# Side chains at the interface of a minibinder and an oyster phosphatase

The target is a protein-tyrosine-phosphatase from the oyster family, Ostreidae: MYYDGYDEEALDEILPNLYMSGFVPAKDLDRLESLGITHIVNLSSYENNFHGRFQYLRIPVEDIPTEDLSPYFDKSLKFLEEALEGNGRVLVNCNAGQSRAGTIIILYIMSKKKMTFEEAKKFAQSKRASNEVCPNSGFQKQLIEYFNSKRDI

The starting design is a 70-residue minibinder: SKKAKRLIKKIAKYKKEIFHLRKLMEIFQNMVNRGSPFAPIAAILEKKTMKIIEKLREKVKKAKAELAAL

This is the structural model for those sequences.
């Protein structure tokens, strides 16, 4: 995880209508409205800022390798698919906008584009001007195991 | 120019400091959220850390304005 070129205000479109950020853009109502955001996946340590204005998926987990994010994977995919198919515009945020948000972004890319973890991470990183897409080691393992279990059938 | 290079390095340094302080703030916020025995102190430290971040944001804004004026 590198801070060189870090921008707490970074908000990047990773796929059409799918955005990624840290907490600072997620609390900026004017910016969210100007982008036409309709749905937010909030993985930060803070509660939802604009309950009632956006449809939220709240995922209150810490950014540590022992935290288990995998119980939220199916729900996250469903939330993202329904929002994006319904012409919604989605922000996925955490505190720094790198690990937890990156995990959900990569989850969606791996599912939608049938990429490996490394391919999806590289793809998402190519869409960001400054900040890293960098799931912690535990979240990386959980993503890989999630998709391996899907292939066992 | 030499001044532009110094301003660019200064901006990068301030942004690096903000990154580390925001990680520290998250640690304090998590202590508060969990109801840690240290939650009252963590809440105070979170507030103090935010004030430092606010000062660093002002420094970044000022340095960016100086750079743009070159």
């Amino acid at each position: 995880m590198y801070y060189d070129g870090y921008d707490e205000e970074a908000l990047d479109e990773i796929l059409p209508n799918l955005y990624m950020s840290g907490f600072v853009p997620a609390k900026d109502l004017d910016r969210l409205e100007s982008l036409g955001i309709t749905h937010i996946v909030n993985l930060s340590s803070y509660e939802n800022n604009f309950h009632g204005r956006f449809q939220y998926l709240r995922i209150p987990v810490e950014d540590i390798p022992t935290e288990d994010l995998s119980p939220y994977f199916d729900k996250s995919l469903k939330f993202l698919e329904e929002a994006l198919e319904g012409n919604g515009r989605v922000l996925v945020n955490c505190n720094a906008g790198q690990s937890r948000a990156g995990t959900i972004i990569i989850l969606y890319i791996m599912s939608k584009k049938k990429m490996t973890f490394e391919e999806a991470k590289k793809f998402a990183q190519s869409k960001r001007a400054s900040n890293e897409v960098c799931p912690n080691s535990g979240f990386q393992k959980q993503l890989i195991e999630y998709f391996n279990s899907k292939r066992d059938i | 120019s030499k001044k532009a290079k110094r301003l660019i390095k200064k901006i990068a340094k301030y942004k690096k400091e903000i990154f580390h302080l925001r990680k520290l703030m998250e640690i304090f916020q998590n202590m508060v959220n969990r109801g840690s025995p240290f939650a009252p102190i963590a809440a105070i430290l979170e507030k103090k850390t935010m004030k430092i971040i606010e000062k660093l944001r002002e420094k970044v804004k000022k340095a960016k304005a100086e750079l743009a004026a070159l």

The site consists mostly of target loops. One end offers the aromatic and acidic stretch from Tyr3 to Glu8, the middle holds Asn95 and the helical residue Arg100, and the other end presents Ser45, Tyr46 and Glu62. The binder lays helix 1 across these patches, with support from helix 2.

All structures and outcomes here are computed rather than measured, so real binding may differ. Each step makes one or two substitutions in the reference, the best design so far, and only an improvement replaces it.

## Helix 1 across the site

Step 1 combines E26Y and Q29H. Binder Glu26 rests against target Asn95 and forms a salt bridge with Arg100, while binder Gln29 lies against target Ser45 and Tyr46. The variant's predicted affinity comes out far behind the reference. It has no reliable placement on the target. Losing the acid beside Arg100 is a plausible cause, though His29 may contribute.

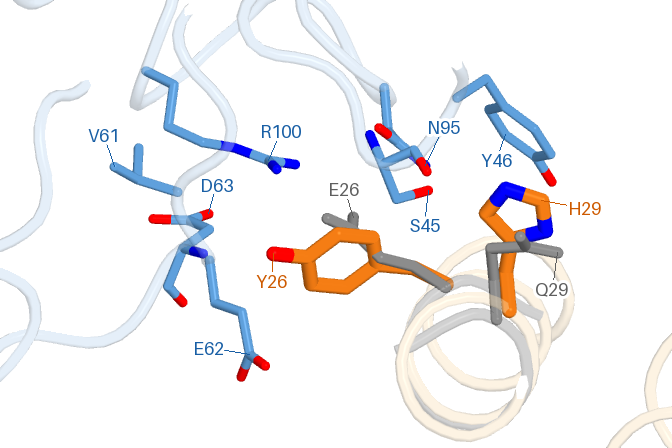
E26Y and Q29H overlaid on the reference pose near target Ser45, Tyr46, Asn95 and Arg100, with old side chains gray, new ones orange and target residues blue. These views use one predicted model apiece and draw its polar contacts as dashes; the discussion ignores those that don't recur across predictions.

Step 2 makes F19Y, at a binder ring that touches target Tyr3 and Tyr6. Adding it should make binding little different. Tyr19 keeps both contacts, which suggests that the ring matters more than the added hydroxyl.

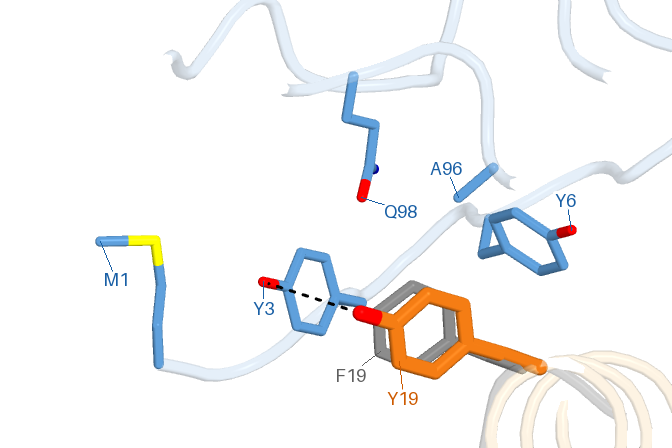
F19Y among target Tyr3, Tyr6, Ala96 and Gln98.

Step 3, R34Y, replaces the binder arginine paired with target Glu62. The binder is predicted to end up binding far worse. No dependable pose emerges, possibly because a neutral ring cannot supply the salt bridge that secures this end.

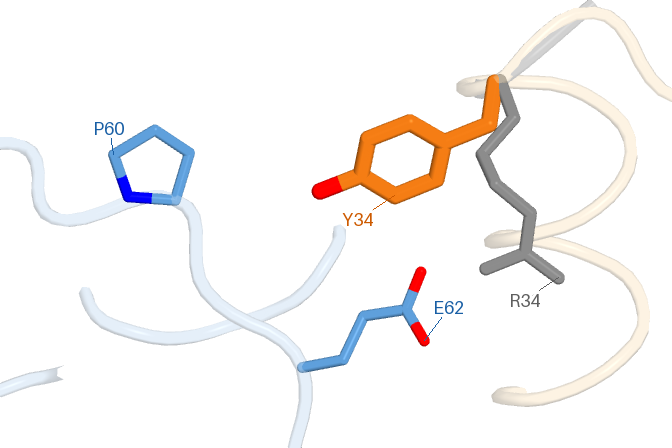
R34Y overlaid on the reference pose beside target Pro60 and Glu62.

Step 4 makes N30E, where binder Asn30 also meets target Glu62. Swapping it in is expected to leave a much weaker binder. The placement is again uncertain, but repulsion between neighboring carboxylates is a reasonable explanation.

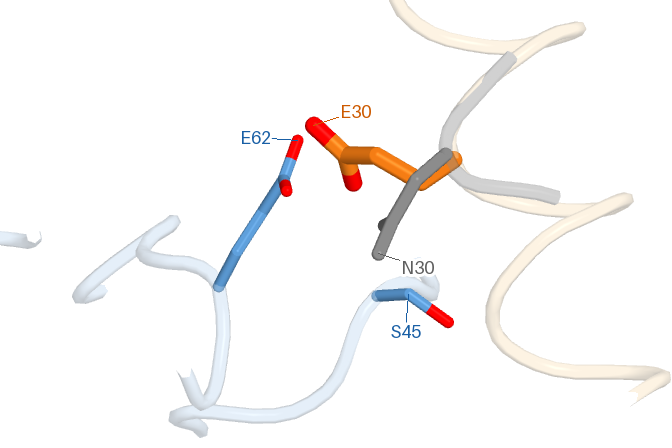
N30E overlaid on the reference pose beside target Ser45 and Glu62.

Step 5 pairs K16R with M25R. Binder Lys16 only grazes target Tyr3, as binder Met25 does target Tyr46. The computed affinity comes out behind the reference. Without a trustworthy pose, the contacts cannot tell us which arginine is responsible.

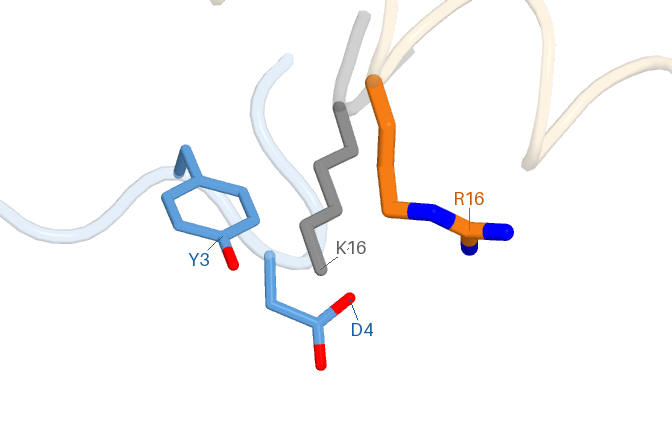
K16R near target Tyr3 and Asp4.

Step 6 combines K15R and E26D. Binder Lys15 brushes target Tyr6 and Asp7, and binder Glu26 engages target Asn95 and Arg100. Adding the pair should make binding much tighter, and both substitutions enter the reference.

Arg15 now settles against target Tyr6 and Asp7. Asp26 keeps the salt bridge and adds hydrogen bonds to target Ser45 and Asn95, while binder Phe19 reaches target Ala96. The shorter acid may fit this polar cluster more closely, although this step alone cannot divide the credit.

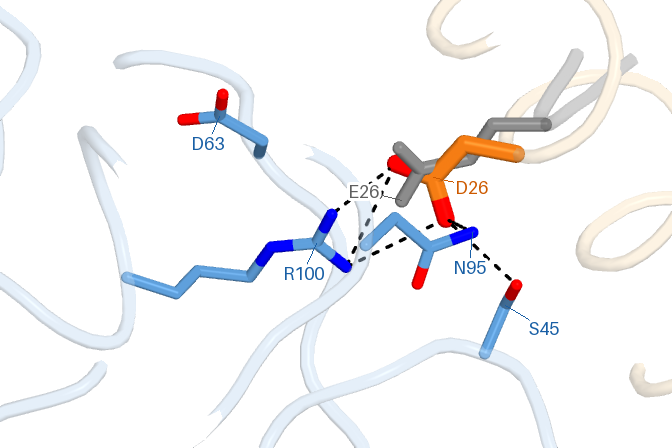
E26D among target Ser45, Asp63, Asn95 and Arg100.

Step 7, A12K, lengthens a binder residue in marginal contact with target Asp4. In the prediction, the binder ends up binding worse. Lys12 finds no lasting partner despite the nearby acid, and the contacts do not explain the loss.

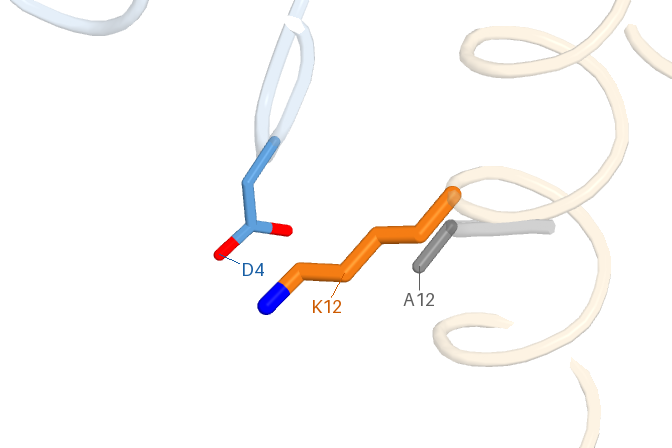
A12K near target Asp4.

Step 8 joins F19K with Q29V. Binder Phe19 sits among target Tyr3, Tyr6, Ala96 and Gln98, and binder Gln29 against target Ser45 and Tyr46. Swapping in both is predicted to leave a much weaker binder. Val29 keeps its neighbors, but Lys19 retains only Tyr6. Binder Glu46 also loses its hydrogen bond to target Tyr46, although binder Ala12 gains contact with target Tyr3. The missing aromatic surface is a likely contributor.

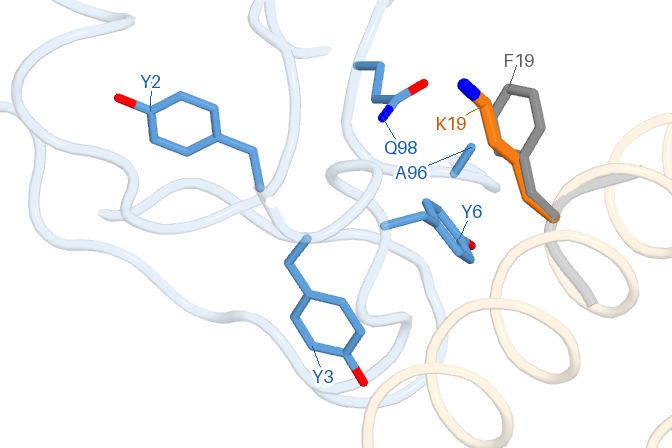
F19K among target Tyr3, Tyr6, Ala96 and Gln98.

Step 9, M25A, trims the binder methionine that skims target Tyr46. The modelled affinity comes out ahead, and Ala25 joins the reference. Alanine makes similarly faint contact, while binder Arg22 gains packing against target Asn95. Removing bulk may let the helix seat better, which would also fit the setback in step 5, where position 25 is arginine.

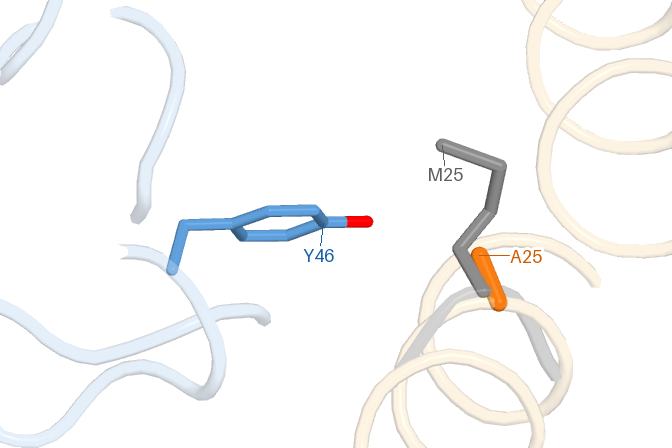
M25A beside target Tyr46.

## The charged flanks and the center

Step 10 combines R15Q and E46M. Binder Arg15 contacts target Tyr6 and pairs with Asp7, while binder Glu46, on helix 2, hydrogen-bonds to target Tyr46. With this pair, the binder is expected to end up binding far worse.

Both new side chains still touch their tyrosines, but the salt bridge and hydrogen bond disappear. Binder Arg22 also loses its links to target Glu8 and Asn95, and binder Asp26 its bond to target Ser45. New hydrogen bonds from binder Arg22 and Asn30 apparently fail to compensate, and either substitution could drive the rearrangement.

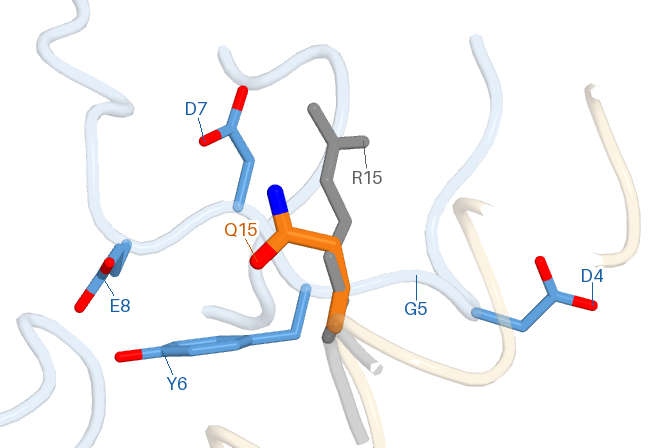
R15Q beside target Tyr6, Asp7 and Glu8.

Step 11 makes N30D and R34M, changing both binder residues that face target Glu62. Swapping them in is predicted to leave a far weaker binder. The complex has no convincing pose. As in steps 3 and 4, adding an acid or removing a positive charge probably suits Glu62 poorly.

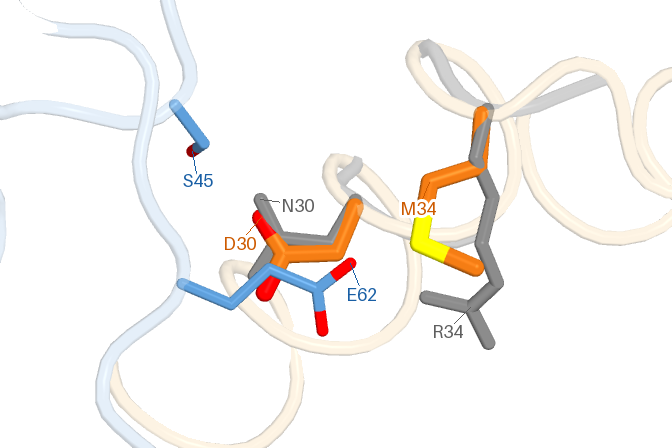
N30D and R34M overlaid on the reference pose near target Ser45 and Glu62.

Step 12 is R22I. Binder Arg22 forms a salt bridge with target Glu8 and lies against Asn95 and Ala96. The predicted affinity comes out far ahead, so Ile22 is carried forward.

Isoleucine gives up the salt bridge but nestles among target Tyr6, Phe23, Asn95 and Ala96. Binder Arg57 also gains a salt bridge to target Glu9 and contact with Val24. A compact hydrophobic side chain seems to suit this partly aromatic patch better than a long charged one, even one with a charge partner.

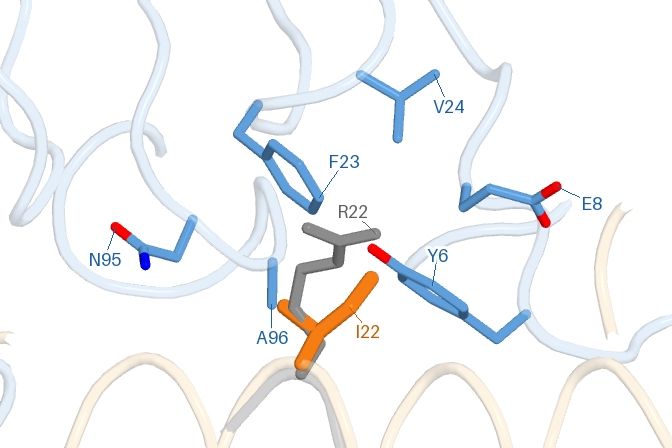
R22I among target Tyr6, Glu8, Phe23, Val24, Asn95 and Ala96.

## The rim and the acidic loops

Step 13 pairs K5Q with I52K, at two binder positions with no persistent target contact. Adding them should leave binding about the same. Neither new residue engages the target, and a new contact between binder Lys16 and target Tyr3 brings no evident benefit.

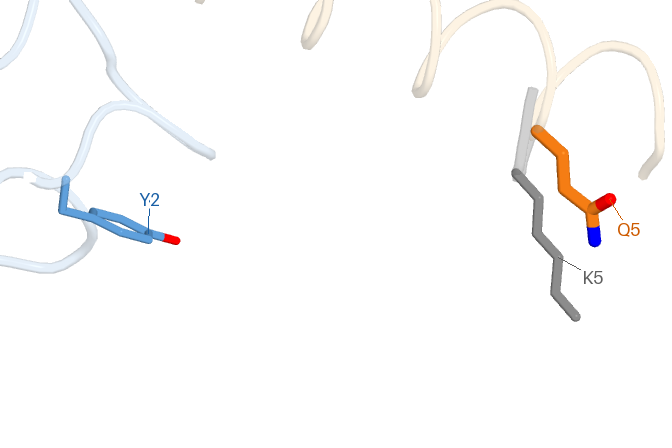
K5Q near target Tyr2.

Step 14, R34K, changes the binder's salt-bridge partner for target Glu62. The binder is predicted to end up binding about as well as before. Lysine preserves the bridge, suggesting that charge matters here more than the shape of arginine. The reference keeps Arg34.

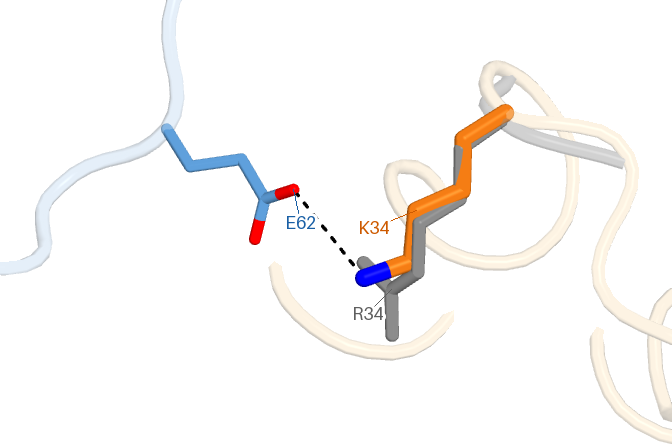
R34K beside target Glu62.

Step 15 combines K5M and I18R. Binder Lys5 has no regular partner, whereas binder Ile18 leans on target Glu8. Swapping in the pair is expected to leave a much weaker binder. Met5 stays unengaged and Arg18 forms a salt bridge with Glu8, but binder Arg57 loses its hold on that acid and binder Phe19 loses target Ala96. The new arginine may be displacing an existing interaction.

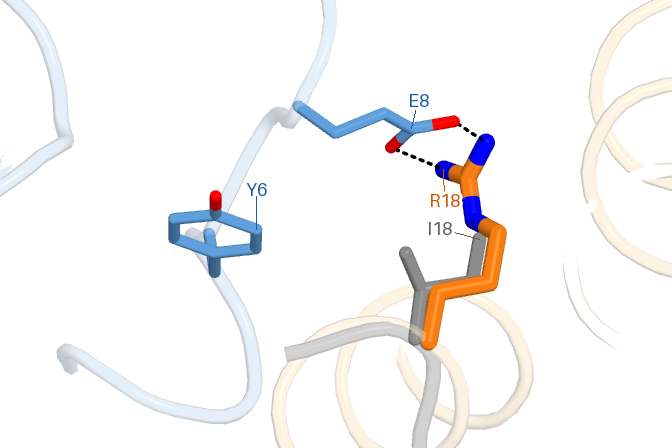
I18R beside target Tyr6 and Glu8.

Step 16 makes R15K. Binder Arg15 currently touches target Tyr3, Tyr6 and Asp7, with salt bridges to Asp7 and Glu8. The computed affinity comes out about even, and Arg15 stays. Lysine packs less widely but keeps both bridges, while binder Lys64 picks up a hydrogen bond to target Tyr3. Either base appears adequate, which hints that E26D supplies much of the gain in step 6, although the background now differs.

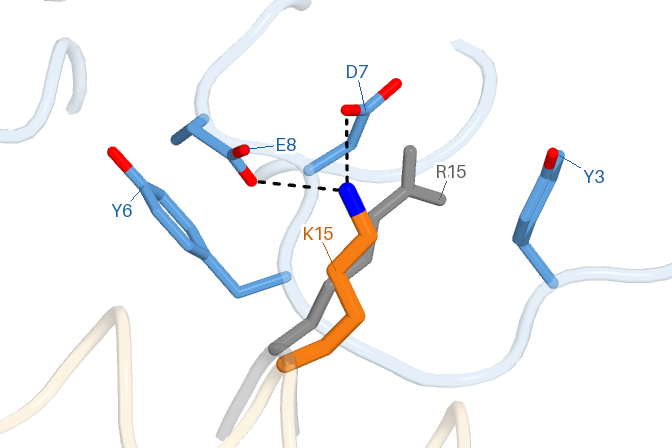
R15K among target Tyr3, Tyr6, Asp7 and Glu8.

Step 17 joins R34D with R57F. Binder Arg34 pairs with target Glu62, and binder Arg57 bridges to target Glu8 and Glu9 while touching Val24. In the prediction, the binder ends up binding worse. Asp34 puts a negative charge close to Glu62, and Phe57 keeps the packing without the salt bridges. Both changes plausibly weaken the charge match, in unknown proportions.

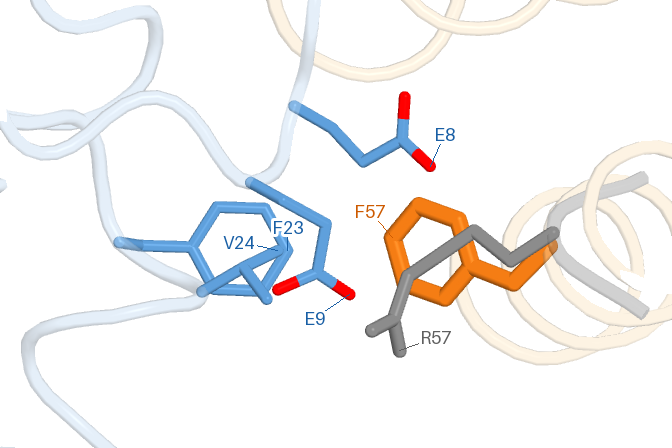
R57F among target Glu8, Glu9, Phe23 and Val24.

Step 18 makes K5M and K64R. Binder Lys5 lacks a stable contact, and binder Lys64 just reaches target Tyr3. Adding both should make little difference to binding. Neither replacement holds on to the target. The apparent tolerance of Met5 points toward I18R as the trouble in step 15.

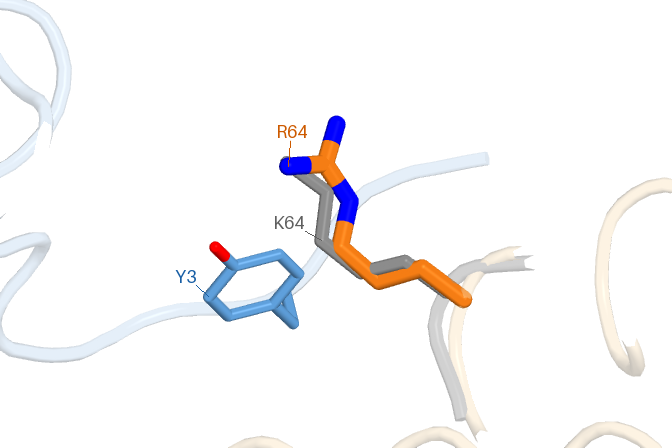
K64R near target Tyr3.

Step 19 combines K5I and R15Y, replacing the binder's unengaged Lys5 and its arginine paired with target Asp7 and Glu8. Swapping them in is predicted to leave a weaker binder. Ile5 makes no lasting contact, and Tyr15 lies against target Tyr3 and Tyr6 without either salt bridge. As with glutamine in step 10, the missing charge is a likely cost.

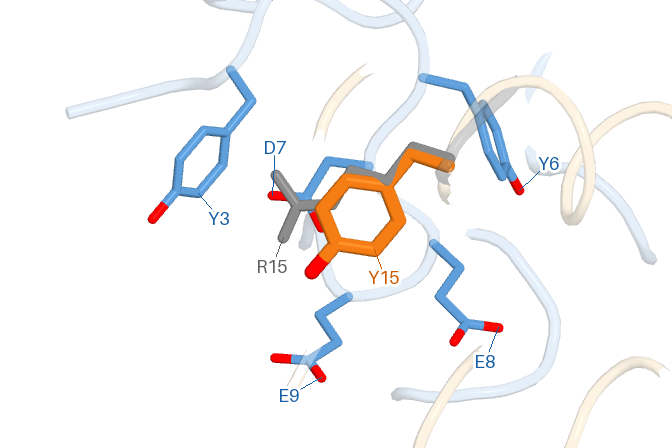
R15Y among target Tyr3, Tyr6, Asp7, Glu8 and Glu9.

## The interface as a whole

The best design of the series carries K15R, R22I, M25A and E26D: SKKAKRLIKKIAKYRKEIFHLIKLADIFQNMVNRGSPFAPIAAILEKKTMKIIEKLREKVKKAKAELAAL

It is predicted to bind far better than the starting design, and its interface is modelled with confidence.

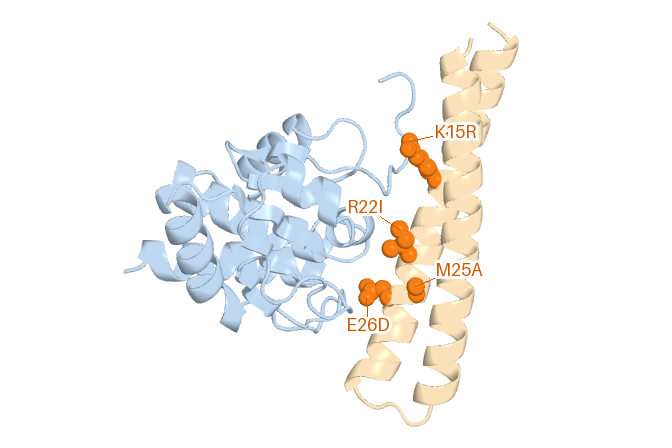
The final complex, with the target pale blue, the binder pale orange and side chains that differ from the start as orange spheres.

At the center, the predictions favor an aromatic ring at binder position 19, against target Tyr6, Ala96 and Gln98, and a compact hydrophobic residue such as isoleucine at 22, reaching target Phe23. They also favor a small residue at binder position 25 and, most likely, aspartate at 26 to link target Ser45, Asn95 and Arg100.

Around this center, the favored designs meet the target's acids with positive charge: binder position 15 faces Asp7 and Glu8, position 34 faces Glu62, and position 57 faces Glu8 and Glu9. Lysine or arginine serves at 15 and 34. Binder Gln29, Asn33 and Glu46 hold the target's Ser45 and Tyr46 loop, although their individual contributions, like that of Arg57, are not isolated.

The predictions argue against an acid at binder position 30, loss of positive charge at 34 and lysine at 12. Paired substitutions also caution against a neutral residue at 15, lysine at 19, tyrosine at 26 and an arginine at 18 that competes for target Glu8. A salt bridge is best judged together with the packing and pairings it might displace.